The target is a thioesterase from Bacillus.

Target sequence: MQKLSILNKRVEHLDTDASGVVHFSRYPSLMETAVLENLDNLKIGMHALESEQLDLVVSEMKIKYLSSAYFLDYLLIDIQINHIGTASFKITGEIYRQEQNGEKTLLSSAEMTYVIVNKCSGAVSRMPSYMKNTLKECYV

Starting minibinder: SEPVVVDAQIAEILDANSRAPPPGATLEVTIRRLPRNRARIEVITTDPDGRQQRQVMRVRLRPGARLSFAFN

The two are predicted to dock like this:
Amino acid sequence: MQKLSILNKRVEHLDTDASGVVHFSRYPSLMETAVLENLDNLKIGMHALESEQLDLVVSEMKIKYLSSAYFLDYLLIDIQINHIGTASFKITGEIYRQEQNGEKTLLSSAEMTYVIVNKCSGAVSRMPSYMKNTLKECYV
Amino acid sequence: SEPVVVDAQIAEILDANSRAPPPGATLEVTIRRLPRNRARIEVITTDPDGRQQRQVMRVRLRPGARLSFAFN
Repeated sequence: MQKLSILNKRVEHLDTDASGVVHFSRYPSLMETAVLENLDNLKIGMHALESEQLDLVVSEMKIKYLSSAYFLDYLLIDIQINHIGTASFKITGEIYRQEQNGEKTLLSSAEMTYVIVNKCSGAVSRMPSYMKNTLKECYV
Repeated sequence: SEPVVVDAQIAEILDANSRAPPPGATLEVTIRRLPRNRARIEVITTDPDGRQQRQVMRVRLRPGARLSFAFN
């Protein structure tokens, strides 16, 4: 069984508005970074798909915002494979703030649906077998 | 590697005066891709009393974006 890595991020000034609050648009960006870095580490990421004229797109995202993140917060972005289809897969993700006492506070949760497409036409395409097999190893 | 940039229109919607919900309140955003390079965005806010406000809007997506839900 392969485990997906948690993305660690210290909030930078560029992530925040004038009040030091992290822009809500940063949350989906951080989650996708966690997804794409994990796929790359597993050799099923953008470089592997490009060699087959394939690409990844997000067809749907659902985001729940529960609490703010602030400048210098230590964030943990944790993702899991939720579902594996013929041409798609779903990721659930959580963003936590690591607290000084070792506990973590959930700031946001999301579900993202990724679809494999032909890079040139944009048409939905079947997931390569090696990718599907690797994703299954993370799922179980 | 470099973070994926959320489409500017979607980022503006997410960023526009949104604040952390007060305790007991929630903000939920659903972004779904539509035909012809569009996206439907639904924003639901639920206050601590359980009252909801719902906004739905549609935007044109930017072509070629991977995580961005817009192709312009």

All structures and changes in binding described here are computed, and none has been confirmed by measurement.

What is the net effect on binding when the starting design takes the substitution V29I? None is predicted, so the start remains the incumbent. Either residue at this strand position pairs its backbone with target Ile63, a bond that needs no particular side chain. Contact with target Tyr65 is lost, while binder Ile31 picks up target Met61.

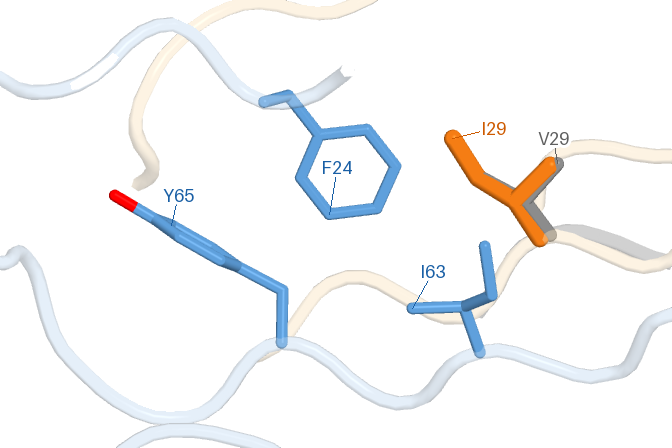
V29I beside target Phe24, Ile63 and Tyr65, with the old side chain gray, the new one orange and target residues blue. Each close-up shows one of several predicted models, with close polar atoms joined by dashes; the text counts only contacts that most of the models share.

Is L27V affinity-enhancing, affinity-reducing or neutral? Affinity-enhancing, by prediction, and it becomes the incumbent. Like leucine, valine rests against target Phe24 and Tyr65 and pairs with the latter's backbone. Nearby, binder Ser18 gains contact with target His23. Valine's preference for strands may help, but its own unchanged contacts do not explain the gain.

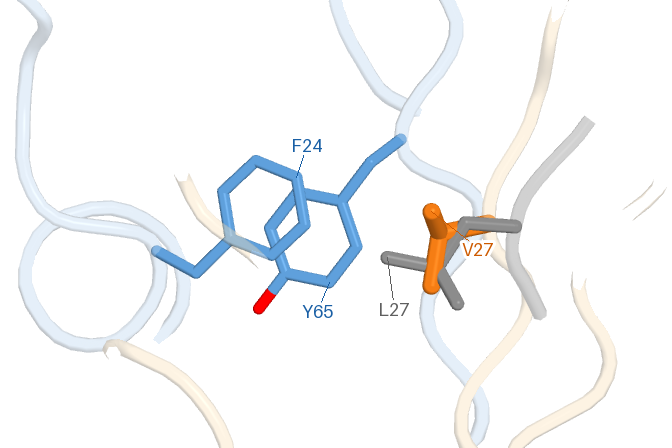
L27V with target Phe24 and Tyr65.

Does D15S make this a weaker binder? Yes, it is predicted to be weaker, and is dropped. Asp15, in the binder's helix, lies against target His23 and hydrogen-bonds to the backbone of target Phe24 and Ser25, as well as the Ser25 side chain. Serine only grazes His23, probably lacking the reach and charge to hold those bonds.

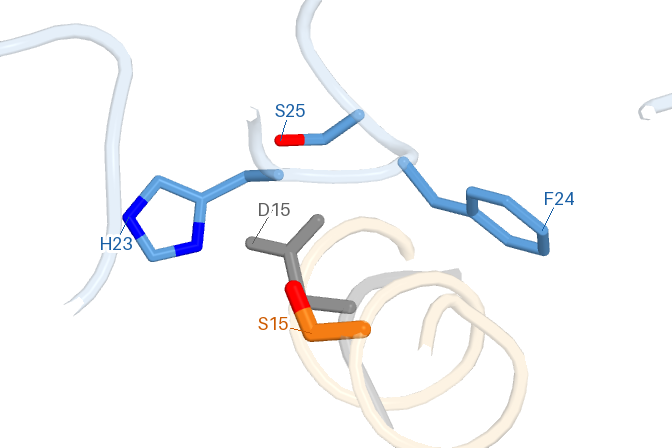
D15S with target His23, Phe24 and Ser25.

What should D15A/R32L do to target engagement? It is expected to weaken it, so the incumbent stays. Alanine cannot make the side-chain hydrogen bonds of Asp15, and the binder shifts, with its Asn17 and Ser18 losing contacts around target Phe24. On the strand, Leu32 touches target Glu60 as arginine did. The previous step points to the missing aspartate, though R32L may contribute.

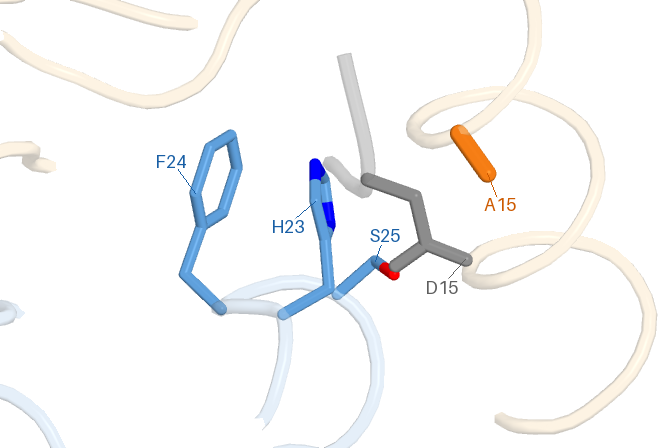
D15A with target His23, Phe24 and Ser25.

What is the net effect of A70P on binding? No change is predicted, and alanine stays. Neither residue makes a lasting contact with the target from this binder loop, which may be why a rigid proline is tolerated.

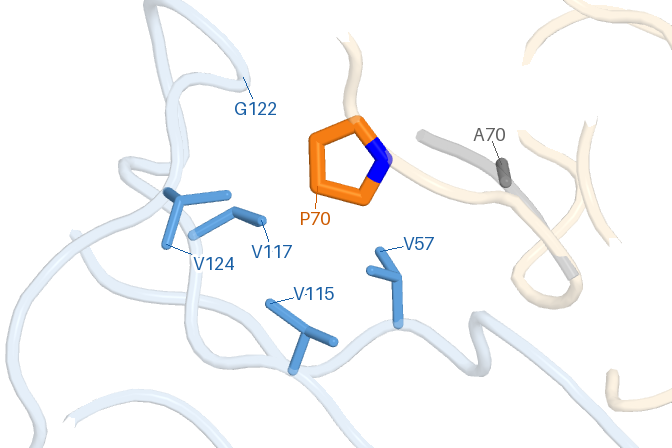
A70P, with the old binder overlaid on the new pose, and target Val57, Val115, Val117, Gly122 and Val124.

How would you classify V29L/A70L? As affinity-reducing in the model, so neither is kept. Leu29 retains the backbone bond to target Ile63 and touches both that residue and target Tyr65, while Leu70 finds no steady partner. However, binder Asn17 and Ser18 lose contacts at target His23 and Phe24. Extra bulk on the strand may displace the helix, but the pair leaves the cause open.

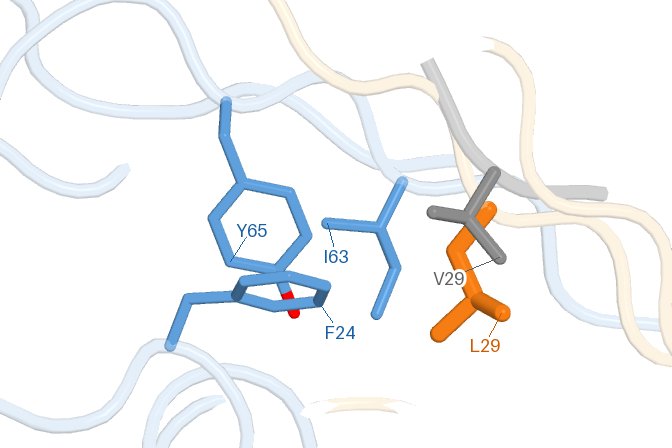
V29L with target Phe24, Ile63 and Tyr65.

Does D15T weaken the binder? Yes, the prediction is weaker binding, and aspartate stays. Threonine merely brushes target His23 and loses the hydrogen bonds to target Phe24 and Ser25, while neighbouring helix contacts also fall away. Together with serine and alanine, it suggests that this site needs the carboxylate, an excellent acceptor for backbone NH groups.

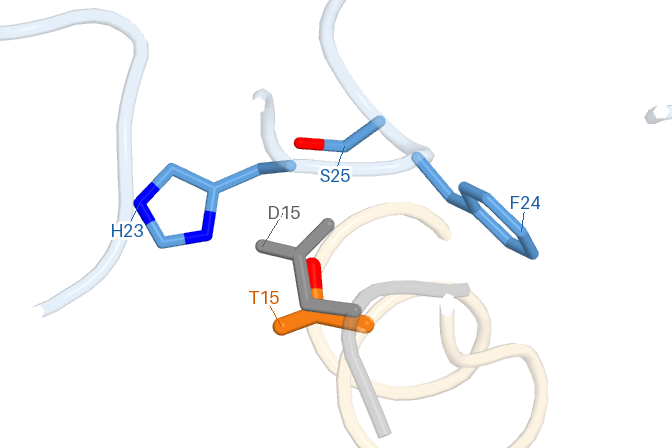
D15T with target His23, Phe24 and Ser25.

What consequence would you expect from R32E/F69Y? Engagement is computed to weaken, and the pair is discarded. Binder Arg32 lay against target Glu60, whereas glutamate hardly reaches it, plausibly because like charges repel. In the binder's loop, Phe69 touched target Val58 and Met61, but tyrosine holds no stable contact, and its hydroxyl may suit that nonpolar patch poorly. The pose shifts, and either substitution could be responsible.

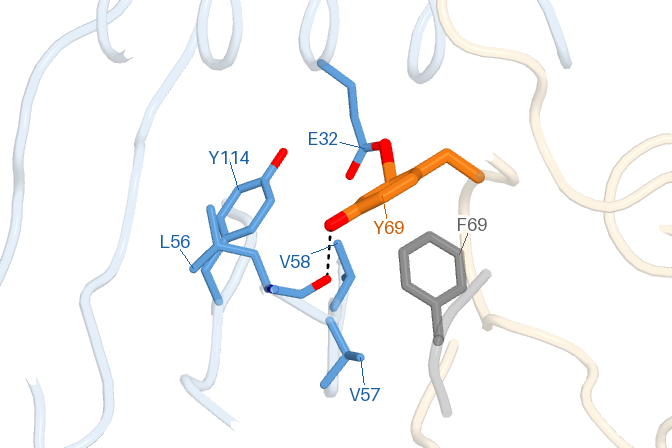
F69Y, with the old binder overlaid on the new pose, and target Glu32, Leu56, Val57, Val58 and Tyr114.

Where does S18N/E28H leave binding on balance? At a predicted net loss, so the incumbent holds. Binder Ser18 touched target His23 and Phe24 and bonded to the latter's backbone, and asparagine keeps none of this. On the strand, Glu28 lay against target Lys64, while histidine turns to target Glu60 and Lys62. The binder sits differently altogether, making the loss hard to assign.

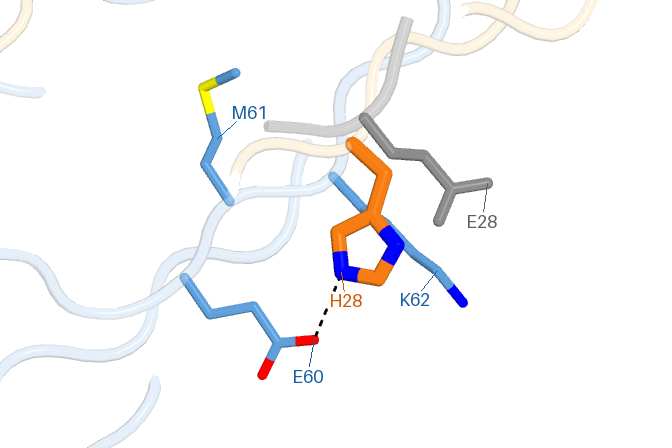
E28H, with the old binder overlaid on the new pose, and target Glu60, Met61 and Lys62.

Does S18Q/P21R count as enhancing, reducing or neutral? It is predicted to enhance affinity greatly, and both substitutions join the incumbent. Gln18 keeps serine's contacts with target His23 and Phe24 and adds a hydrogen bond to the backbone of target Val22. In the following loop, Arg21 only skims target Phe24 and Ser68. Glutamine's longer reach is an attractive explanation, but neither substitution is tested alone.

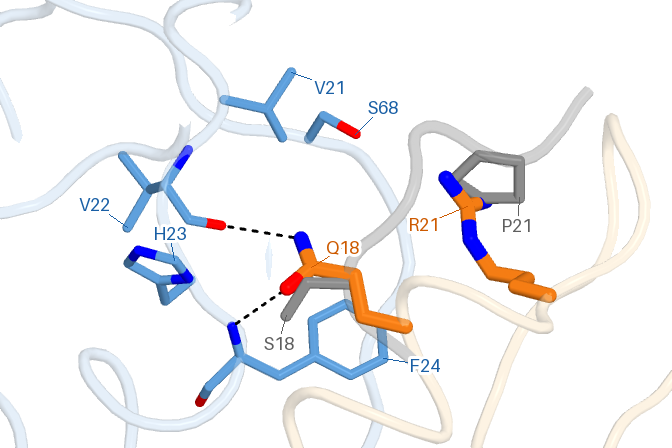
S18Q/P21R with target Val21, Val22, His23, Phe24 and Ser68.

Is the binder any weaker with L67I? No, computed binding is about the same, and leucine stays. This loop residue exchanges contact with target Val58 and Met61 for contact with target Glu32, suggesting that the loop can settle in more than one way.

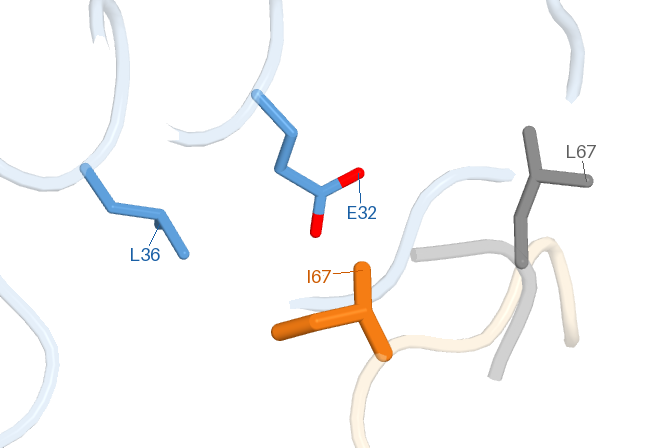
L67I, with the old binder overlaid on the new pose, and target Glu32 and Leu36.

What would you predict for engagement after R66K? Probably no change, according to the model, so arginine remains. From the binder's loop, Arg66 forms a salt bridge with target Asp55 and a hydrogen bond to the backbone of target Leu56. Lysine keeps the charge but neither interaction. The contacts do not explain why this costs so little.

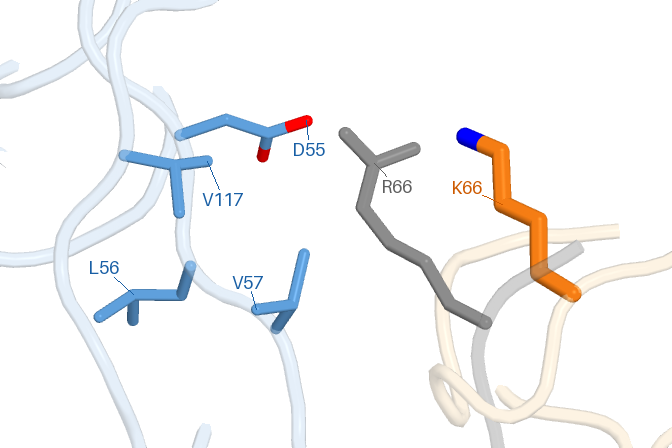
R66K with target Asp55, Leu56, Val57 and Val117.

What net effect does V6D/N17V have? A predicted gain in binding, and the pair is carried forward. In the binder's helix, Asn17 had no regular partner, whereas valine lies against target Phe24, a natural match for an aromatic ring. In the loop, Asp6 gives up valine's contact with target Pro28. Binder Glu28 also gains a salt bridge to target Lys62. The new nonpolar contact may drive the gain, though the credit cannot be divided.

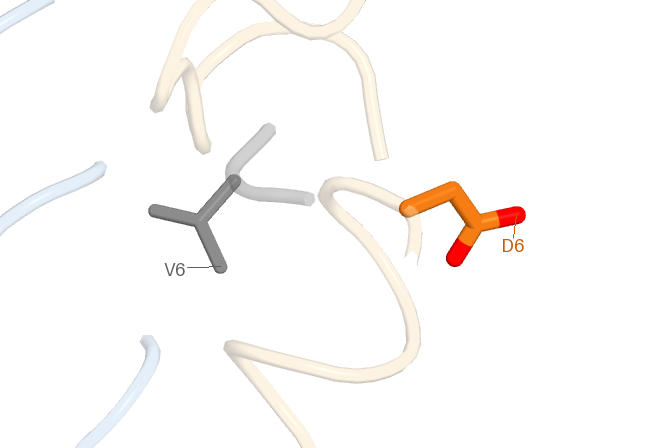
V6D, with the old binder overlaid on the new pose and no target residue close enough to draw.

Into which class does L14E/R66V fall? Strongly affinity-reducing, by prediction, and it is rejected. Leu14, on the binder's helix, sat against target Phe24 and Ser25, while glutamate makes only glancing contacts. Val66 touches target Val57 but loses arginine's bonds to target Asp55, Leu56 and Val58. Since R66K shed arginine's contacts harmlessly, the likelier cause is a charge at position 14 facing a largely nonpolar surface.

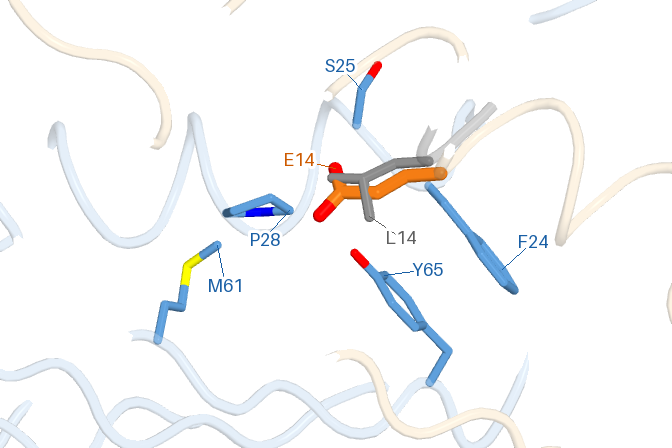
L14E with target Phe24, Ser25, Pro28, Met61 and Tyr65.

Does L14F/F69L make a weaker binder? No, modelled binding is essentially unchanged, and the incumbent stays. Phe14 keeps leucine's partners and extends to target Pro28, Met61, Ile63 and Tyr65. Leu69 lets go of target Met61 but retains its backbone bonds to target Ser29 and Glu32. Growth at one position may offset shrinkage at the other, with both remaining hydrophobic.

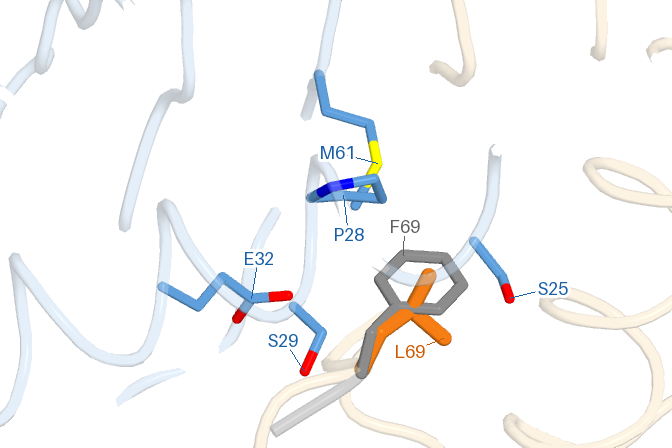
F69L with target Ser25, Pro28, Ser29, Glu32 and Met61.

How should engagement respond to I31A/S68R? No change is expected, and neither is adopted. Binder position 31 pairs with target Met61 through its backbone, which alanine also does. In the loop, Arg68 replaces serine's hydrogen bond to target Glu32 with salt bridges to target Glu32 and Asp55. Such bridges often yield little, because water competes for the charges.

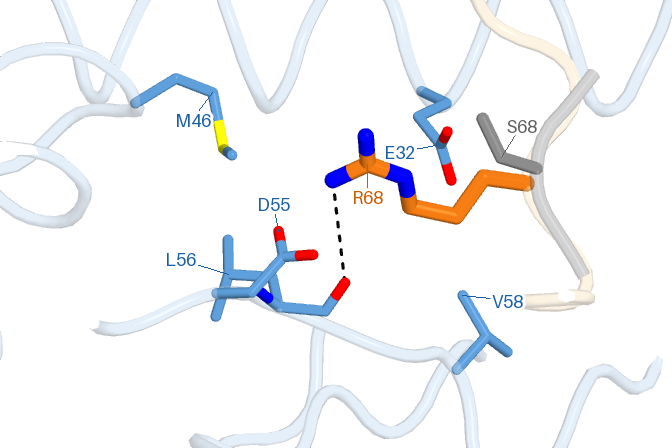
S68R with target Glu32, Met46, Asp55, Leu56 and Val58.

What is the net result of Q18S/A70Q? No net effect on predicted binding, so the incumbent stands. Ser18 still touches target Phe24 but lacks glutamine's hydrogen bonds. Gln70 keeps alanine's contact with target Glu32 and bonds to target Thr33 and the backbone of target Ser29. A gain in the loop may balance a loss in the helix, or Gln18 may matter less than its contacts suggest.

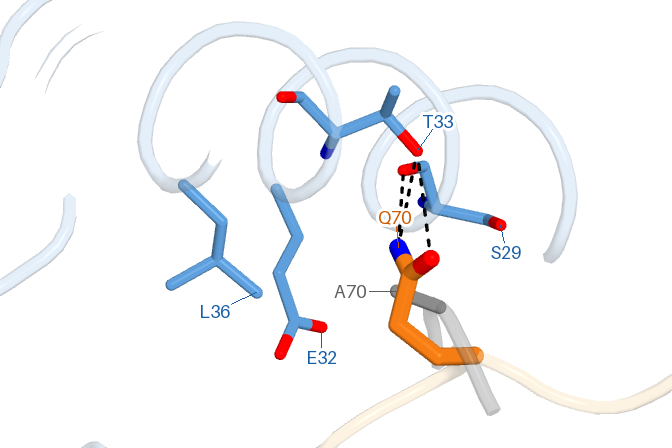
A70Q with target Ser29, Glu32, Thr33 and Leu36.

Is the reversal V27L enhancing, reducing or neutral? Neutral, as computed, and valine stays. Both residues make the same contacts with target Phe24 and Tyr65. Binder Gln18 and Arg21 now reach that tyrosine, while binder Val17 leaves the phenylalanine. Valine's earlier advantage therefore seems to depend on the surrounding sequence.

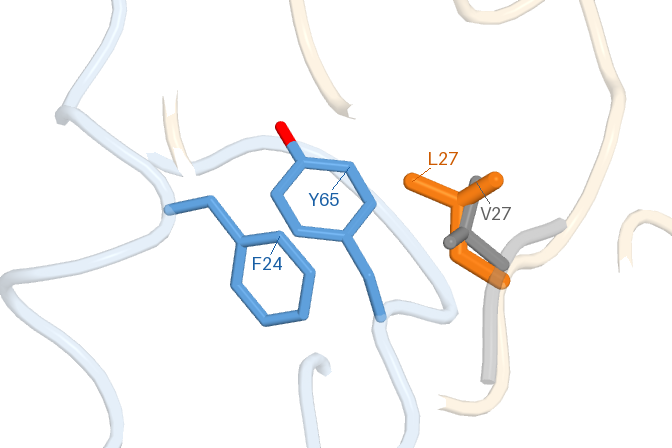
V27L with target Phe24 and Tyr65.

Does L67V weaken binding? No, the prediction is about the same, and leucine is retained. The shorter side chain still reaches target Val58. With isoleucine also tolerated, this loop position appears to accept several branched nonpolar shapes.

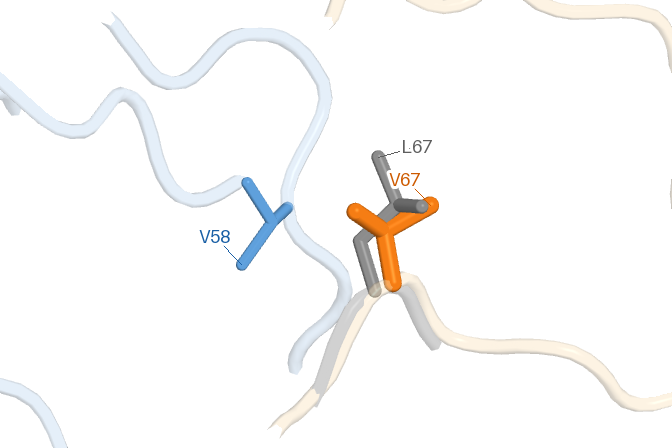
L67V with target Val58.

The best design overall is the incumbent carrying V6D/N17V/S18Q/P21R/L27V, which is predicted to bind far better than the start and has a confidently modelled interface.

Its sequence is: SEPVVDDAQIAEILDAVQRARPPGATVEVTIRRLPRNRARIEVITTDPDGRQQRQVMRVRLRPGARLSFAFN

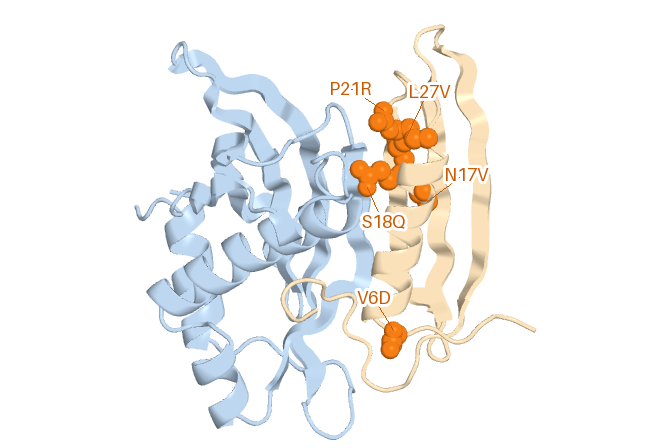
The final complex, with the target pale blue, the binder pale orange and side chains that differ from the start as orange spheres.

What, then, does this target want from a binder? The predictions favor a strand whose positions 27, 29, 31 and 33 pair with the backbone of target Tyr65, Ile63, Met61 and Ser59. Valine serves well at 27 and 29, while binder Glu28 and Arg32 face opposite charges on target Lys62 and Glu60.

They also favor a helix settled around target Phe24, with aspartate at 15 to accept hydrogen bonds and a hydrophobic residue at 14. Binder Val17 and Gln18 add nonpolar contact and bonds to the target backbone, although each arrives with a second substitution. The binder's loop from 66 to 71 is more forgiving, with nonpolar side chains suiting 67 and 69.

The predictions argue most consistently against replacing binder Asp15. On the less certain evidence of paired substitutions, they also disfavor glutamate at 14 or 32, asparagine at 18, histidine at 28, leucine at 29 and tyrosine at 69.